Scientist: The target is an XRE family transcriptional regulator from Limosilactobacillus reuteri: MSKISNYLRNRRKELNMNQTQVAKQIKTSNRAISRHESGKRIPKLEALLEYSKIYHVSIYKLVDLRIEDIKEGETNDVNKNS

The starting antibody Fv is: VH: QVQLQESGPGLVKPSETLSLTCTVSGFSVSTSFWHWVRQAPGKGLEWLGVIIFGELTDYNTPFTSRLTISVDTSKNQFSLKLSSVTAADTAVYYCARGWNYGDSHWGQGTLVTVSS VL: EIVLTQSPDFQSVTPKEKVTITCRASQSVDNYLHWYQQKPDQSPKLLIKHASTLASGIPSRFSGSGSGTDFTLTINSLEAEDAATYYCQQSNFSPLTFGQGTKLEIK

Folding the sequences together gives this model.
């Protein structure tokens, strides 16, 4: 489970929102929210901006979590772009 | 190595627009996190905003109506425009790269004075 | 807006001693708390990122600890060059905010 997917799921629950409420506010489908939260899809940057507005968290944090997930993959493949 | 340098007028008249440019070398402005931070004389640091990957912006709440951060990829620069300035906007302005792809890098800072 | 409150505002310390600076957040910022050093007439320099990770090139006498709301910057054996103002900064919530600063002087 990725750091961004865990964060998005937990933050939604902290705010007492269901996936339908979030999908409606950011004008996307429940399936998209579910895939973001399960780690089956990495949210695009535009989606992260909408999450930051709804969840009252910095876009900096959301993008940083996404980058940390990428760095974890790069650490496992340290010679990928050497 | 990554270097940042602020440039722009050091004196701006009240009600006008403060405009600064940060020239980046050693790294692409289209990647990473690029911040503007200011410090009024004798005061602490105040975050103004960030532009991320040359596209996404986030601004400190008091500045959302007056502040624009943008990039010029052809010159590898990012810029700040702050409209309707007053004496309260007098400060040293810093541009900075966030630490997400390594350590943080800061420009030397430039003093901007708002005075008639 | 997350308020970061540093303690103390000012401290005069003897070289070689241990110095502790605290930062308290008005709400949990998880580990999204960073420490900067600023010497007179210089730009800030990152010391610690994500509460406890030492930035590259920073001497090991600097360390950070904490999570949530209570954070500490420690200088284990103070050196004269450590005279500066220290700021904590959080990046968990927008807007990003800094503490009010802690000024260290050498006596």
């Amino acid at each position: 489970m990725s750091k961004i997917s865990n964060y998005l799921r937990n933050r939604r629950k902290e705010l007492n929102m269901n996936q339908t409420q979030v999908a409606k506010q950011i004008k996307t489908s429940n399936r998209a929210i579910s895939r973001h939260e399960s780690g089956k899809r990495i949210p695009k940057l535009e989606a992260l901006l909408e999450y930051s507005k709804i969840y009252h968290v910095s876009i900096y944090k959301l993008v940083d979590l996404r980058i940390e997930d990428i760095k974890e993959g790069e650490t496992n493949d340290v010679n990928k772009n050497s | 190595q990554v270097q940042l340098q602020e440039s722009g007028p050091g004196l701006v008249k009240p009600s006008e627009t403060l405009s600064l440019t940060c020239t980046v070398s050693g790294f692409s402005v289209s990647t990473s996190f690029w911040h503007w931070v200011r410090q009024a004389p004798g005061k602490g640091l105040e975050w103004l905003g960030v532009i991320i990957f040359g596209e996404l912006t986030d601004y400190n709440t008091p500045f959302t109506s007056r502040l624009t951060i943008s990039v010029d990829t052809s010159k590898n620069q990012f810029s700040l425009k702050l409209s309707s300035v007053t004496a309260a906007d007098t400060a040293v302005y810093y541009c900075a790269r966030g630490w997400n792809y390594g350590d943080s890098h800061w420009g030397q800072g430039t003093l901007v004075t708002v005075s008639s | 807006e997350i308020v970061l409150t540093q303690s103390p505002d000012f401290q005069s310390v003897t070289p070689k001693e241990k110095v502790t600076i605290t930062c308290r957040a008005s709400q949990s910022v998880d580990n999204y708390l960073h420490w900067y050093q600023q010497k007179p007439d210089q730009s800030p320099k990152l010391l610690i990122k994500h509460a406890s990770t030492l930035a590259s090139g920073i001497p090991s006498r600097f360390s950070g600890s904490g999570s949530g709301t209570d954070f500490t910057l420690t200088i284990n054996s103070l050196e004269a060059e450590d005279a500066a103002t220290y700021y904590c900064q959080q990046s968990n919530f927008s807007p990003l905010t800094f503490g009010q600063g802690t000024k260290l002087e050498i006596k």

Where do they meet?

Colleague: On a mostly helical patch. Numbering runs sequentially along each chain, and antibody residues are marked VH or VL. VH Phe33, VH His35 and VL Leu96 surround target Tyr60, VH Phe53 rests on target Leu45, and VL makes polar contacts with target Ser58, Lys61 and Asp64. Every structure and effect here is computed, not measured.

Scientist: What happens to binding with VH Gly102 to Leu and VL Phe93 to Asp?

Colleague: It is predicted to drop sharply. VH Gly102 has no stable contact, and VL Phe93 only grazes the target. The mutant cannot be placed reliably, so the cause is unclear.

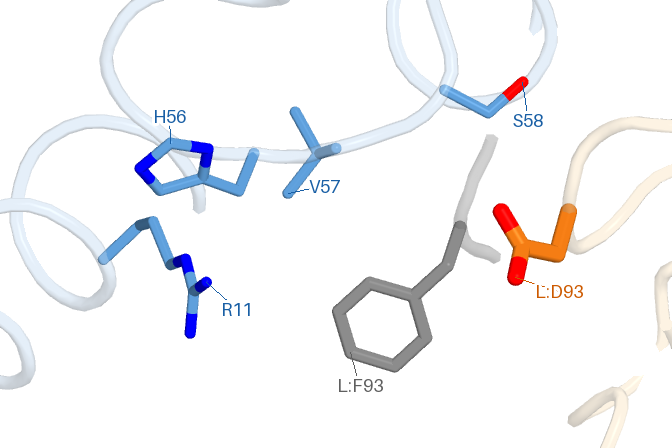
VL Phe93 to Asp, old side chain gray and new orange, with target Arg11, His56, Val57 and Ser58 in blue. These views use one predicted model apiece and draw its polar contacts as dashes; a bond that most other predictions lack is treated as absent in the text.

Scientist: Is VH Glu55 to Tyr, with VH Asn100 to Asp and VL Asp30 to Phe, an upgrade or a downgrade?

Colleague: A predicted downgrade, with no dependable pose. It removes a like charge near target Glu46, but sacrifices VL Asp30's salt bridge to target Lys61 and may put an acid beside target Asp64.

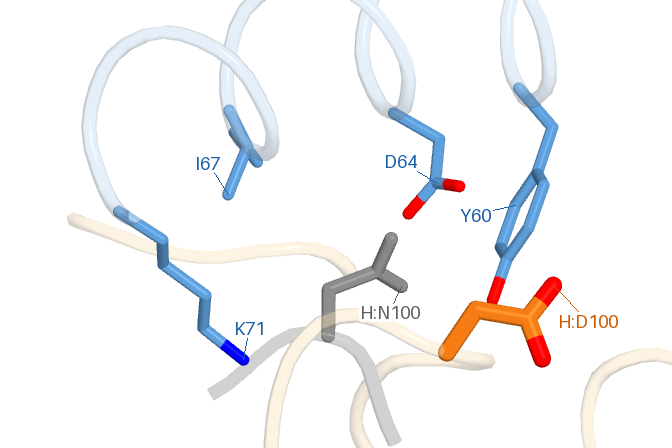
VH Asn100 to Asp, overlaid on the parent's pose, with target Tyr60, Asp64 and Ile67.

Scientist: Would VL Asn92 to Gln, Phe93 to Leu and Ser94 to Leu compromise the hold?

Colleague: Unlikely; the modelled hold tightens, and this becomes the parent. VL Gln92 trades contact with target Lys61 for a hydrogen bond to the His56 backbone and packing against Val57. VL Leu93 and Leu94 replace glancing contacts with packing on target His56 and Leu49, respectively. The pose shifts and the Lys61 salt bridge goes, so no single change earns the credit.

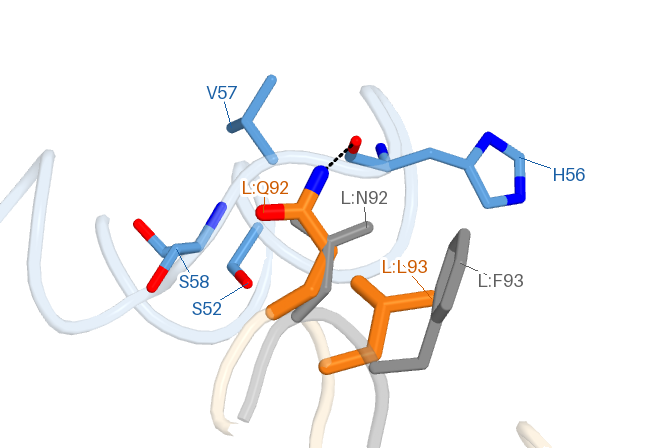
VL Asn92 to Gln and Phe93 to Leu, the old binder overlaid on the new pose, with target His56, Val57 and Ser58.

Scientist: Can VH Gly98 to Tyr, with VL Gln92 to Ser and Leu94 to Trp, out-bind that parent?

Colleague: No, it is predicted to fall far short, and its placement is uncertain. The bulky rings may crowd target Tyr60 and Leu49, while serine may not reach target His56.

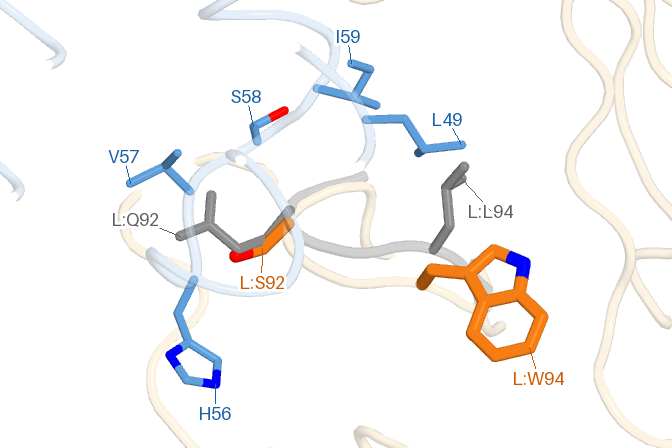
VL Gln92 to Ser and Leu94 to Trp, overlaid on the parent's pose, with target Leu49, His56 and Val57.

Scientist: What happens with VH Gly102 to Asp and VL Leu96 to Phe?

Colleague: Predicted binding rises greatly, and both changes join the parent. Where leucine only brushes target Tyr60, the larger ring packs against Ile59 and Tyr60, plausibly filling a hydrophobic gap. VH Trp99 gains a hydrogen bond to target Asp64, though VL Leu94 leaves target Leu49. VH Asp102 makes no lasting contact, but could contribute indirectly.

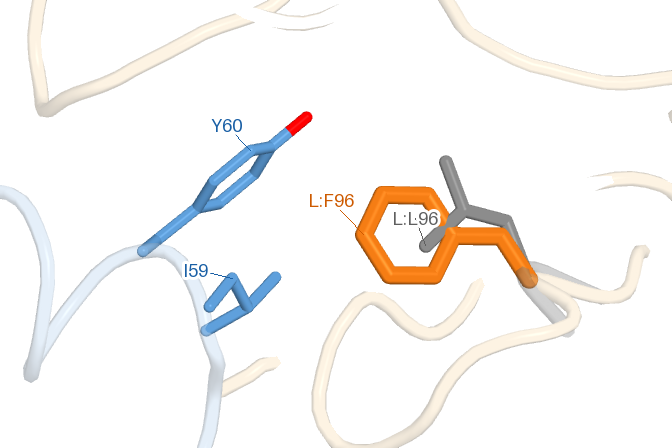
VL Leu96 to Phe, with target Ile59 and Tyr60.

Scientist: Is VL Gln92 to Ser with Leu93 to Ser a step up or down?

Colleague: A long step down in the prediction. Both positions lose their contacts with target His56, as do VL Gln27 and Ser28. Serines seem too small to support that corner.

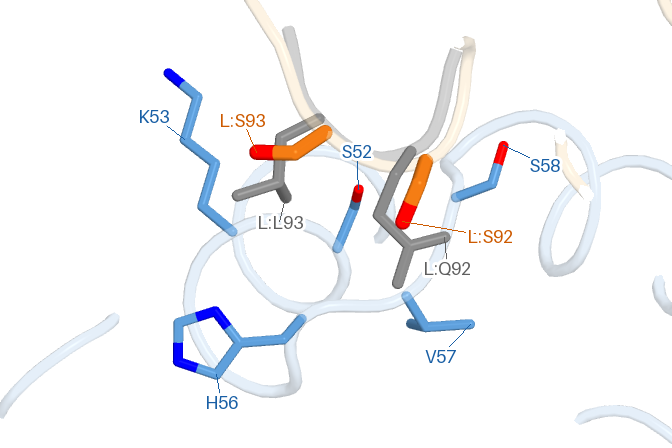
VL Gln92 to Ser and Leu93 to Ser, with target His56, Val57 and Ser58.

Scientist: Would VL Leu93 to Tyr loosen the hold?

Colleague: Yes, severely, as modelled. Tyrosine still lies against target His56, but VL Gln27 loses that residue and VH Trp99 loses target Tyr60 and Asp64. The ring may unsettle the wider fit.

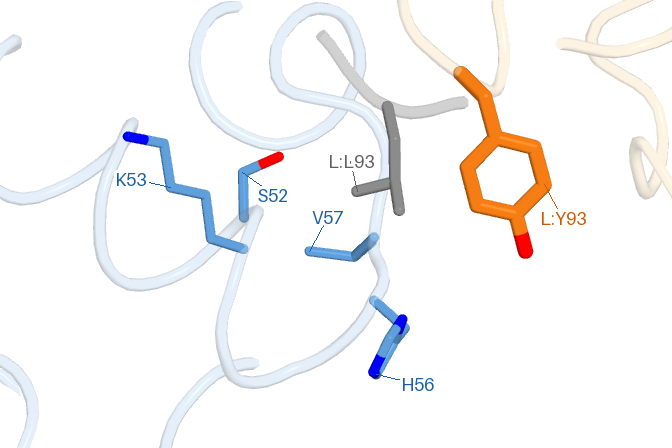
VL Leu93 to Tyr, with target Ser52, Lys53 and His56.

Scientist: Can VL Gln92 to Leu beat the parent?

Colleague: No, it is expected to fall short. Leucine keeps the packing on target His56 and Val57, but its side chain cannot hydrogen-bond to the His56 backbone, suggesting that glutamine's amide matters.

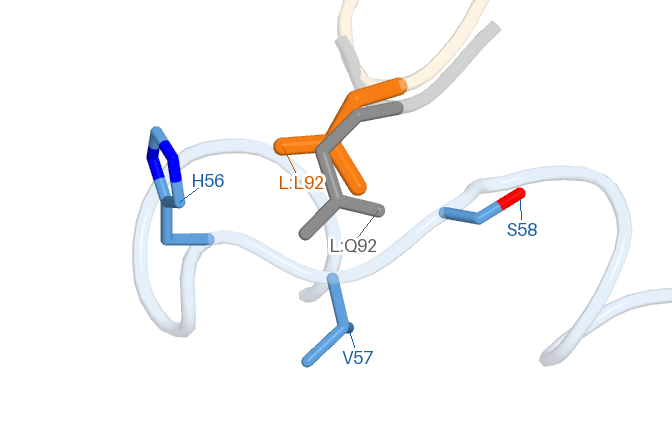
VL Gln92 to Leu, with target His56, Val57 and Ser58.

Scientist: What does VL Leu93 to Phe do to binding?

Colleague: Computed binding falls steeply. The restored ring touches target Ser52 and Lys53 as well as His56, and new hydrogen bonds form elsewhere. Yet VL Gln27 and Ser28 lose target His56, and VH Phe33 loses target Ile59. The gains apparently cannot compensate.

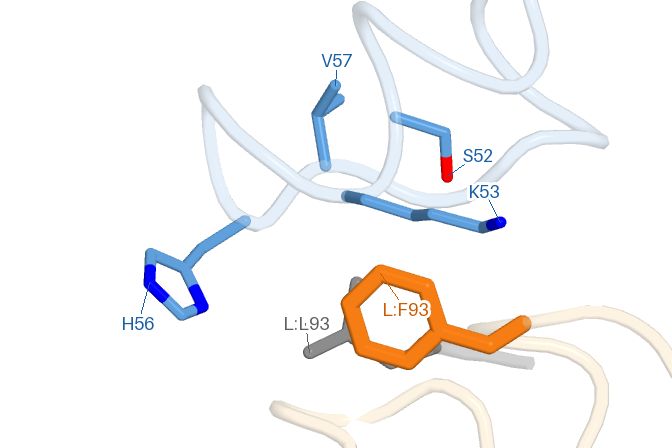
VL Leu93 to Phe, with target Ser52, Lys53 and His56.

Scientist: Upgrade or downgrade for VH Phe33 to Trp, VH Trp99 to Ile and VL Tyr32 to Thr?

Colleague: A major predicted downgrade. The parent's three aromatics cover target Ser58, Ile59, Tyr60, Val63 and Ile67, and isoleucine cannot keep tryptophan's hydrogen bond to Asp64. Without a trustworthy pose, the explanation stays open.

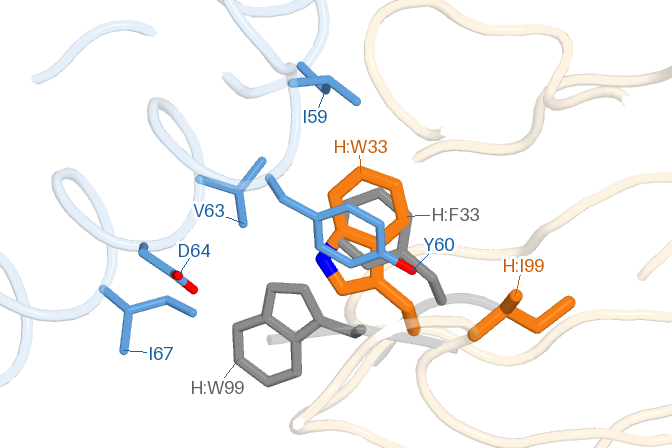
VH Phe33 to Trp and Trp99 to Ile, with target Tyr60, Val63 and Asp64.

Scientist: Would VH Trp99 to Arg, with VL Ser28 to Thr and Phe96 to Tyr, compromise the hold?

Colleague: Yes, the predicted hold weakens greatly. Arginine forms a salt bridge with target Asp64 but gives up packing on Tyr60, Val63 and Ile67. VL Tyr96 loses target Ile59, while VL Thr28 keeps its backbone bond. Charge pairing seems not to repay the lost hydrophobic contact.

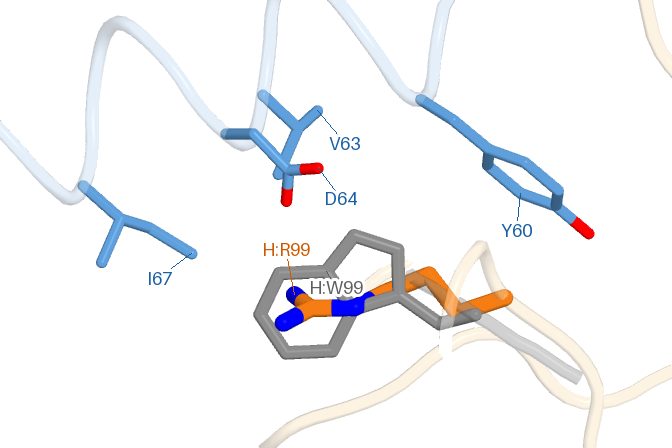
VH Trp99 to Arg, with target Tyr60, Val63, Asp64 and Ile67.

Scientist: Can VL Gln27 to Asn with Leu93 to Thr out-bind the parent?

Colleague: No, it trails badly in the prediction. Threonine still meets target His56, but asparagine does not, perhaps being too short. Hydrogen bonds from VL Ser28 and VH Trp99 also vanish.

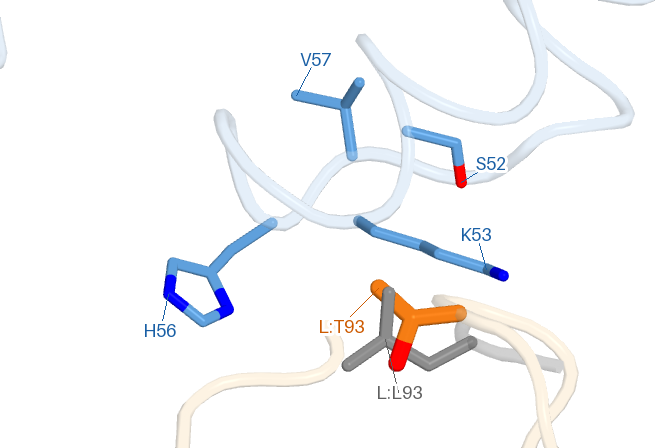
VL Leu93 to Thr, with target Ser52, Lys53 and His56.

Scientist: How does binding respond to VH Phe53 to Ile?

Colleague: It is expected to go far down. Phenylalanine spans target Leu45, Val63 and Ile67, whereas isoleucine reaches only Leu45. Reach seems to matter as well as hydrophobicity.

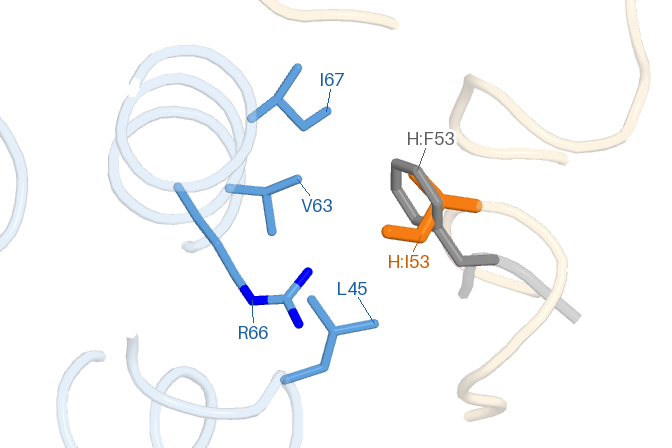
VH Phe53 to Ile, with target Leu45, Val63 and Ile67.

Scientist: Is VH Ile52 to Glu an upgrade or a downgrade?

Colleague: A large computed downgrade, with no reliable placement. Isoleucine only skims target Leu45, but a charge beside this hydrophobic surface is probably costly to bury.

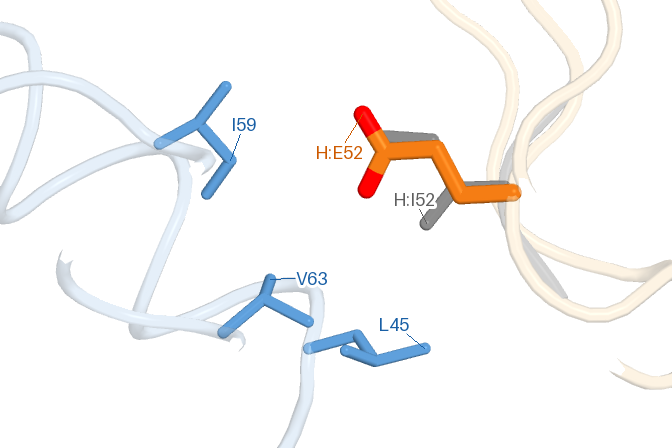
VH Ile52 to Glu, overlaid on the parent's pose, with target Leu45, Ile59 and Val63.

Scientist: Would VL Gln92 to Asn weaken the grip?

Colleague: Yes, by a wide predicted margin. One carbon shorter, the amide bonds to the backbone of target Ser58 instead of His56, and its packing disappears. VL Gln27 and Ser28 also lose target His56, so length appears important.

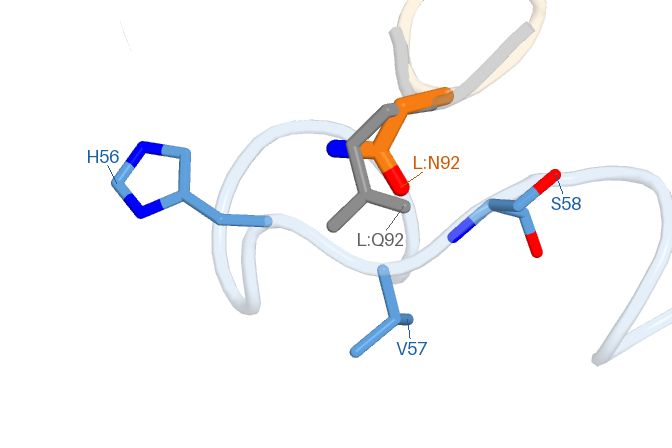
VL Gln92 to Asn, with target His56, Val57 and Ser58.

Scientist: Can VH Trp99 to Tyr out-bind the parent?

Colleague: Yes, it is predicted to, and the change is kept. Tyrosine gives up target Ile67 but retains the packing on Tyr60 and Val63 and the hydrogen bond to Asp64. VL Tyr32 now also meets target Tyr60, perhaps because the smaller ring leaves room.

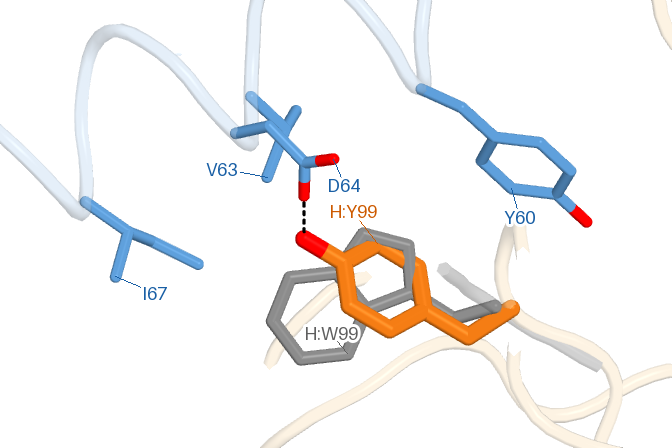
VH Trp99 to Tyr, with target Tyr60, Val63, Asp64 and Ile67.

Scientist: Which design comes out best?

Colleague: The one carrying VH Tyr99 and Asp102 with VL Gln92, Leu93, Leu94 and Phe96. Its interface is confidently modelled, and its predicted binding far exceeds the start's: VH: QVQLQESGPGLVKPSETLSLTCTVSGFSVSTSFWHWVRQAPGKGLEWLGVIIFGELTDYNTPFTSRLTISVDTSKNQFSLKLSSVTAADTAVYYCARGYNYDDSHWGQGTLVTVSS VL: EIVLTQSPDFQSVTPKEKVTITCRASQSVDNYLHWYQQKPDQSPKLLIKHASTLASGIPSRFSGSGSGTDFTLTINSLEAEDAATYYCQQSQLLPFTFGQGTKLEIK

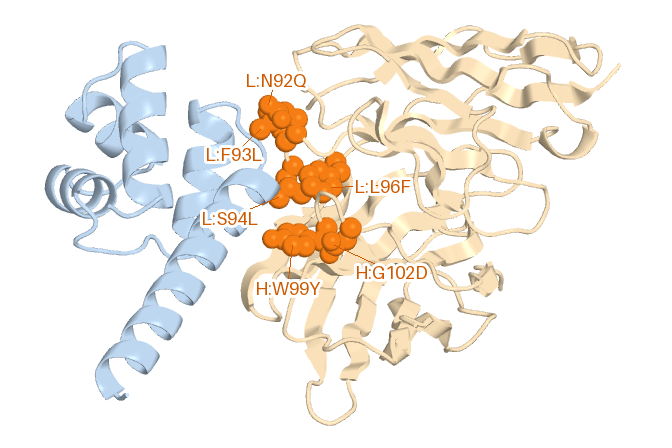
The final complex, target pale blue and binder pale orange, with side chains that differ from the start as orange spheres.

Scientist: So what does this target want?

Colleague: The predictions favor aromatic cover over its hydrophobic face: VH Phe33, VL Tyr32 and VL Phe96 around target Tyr60, and VH Phe53 across target Leu45, Val63 and Ile67. At VH 99, they favor a ring that also hydrogen-bonds to target Asp64, with tyrosine ahead of tryptophan. At the target's His56 loop, they favor glutamine's long amide at VL 92 and a medium aliphatic leucine at VL 93, supported by VL Gln27 and Ser28. They argue against shortening VL 92, aromatic or small polar residues at VL 93, an acid at VH 52, and trading ring packing for a salt bridge.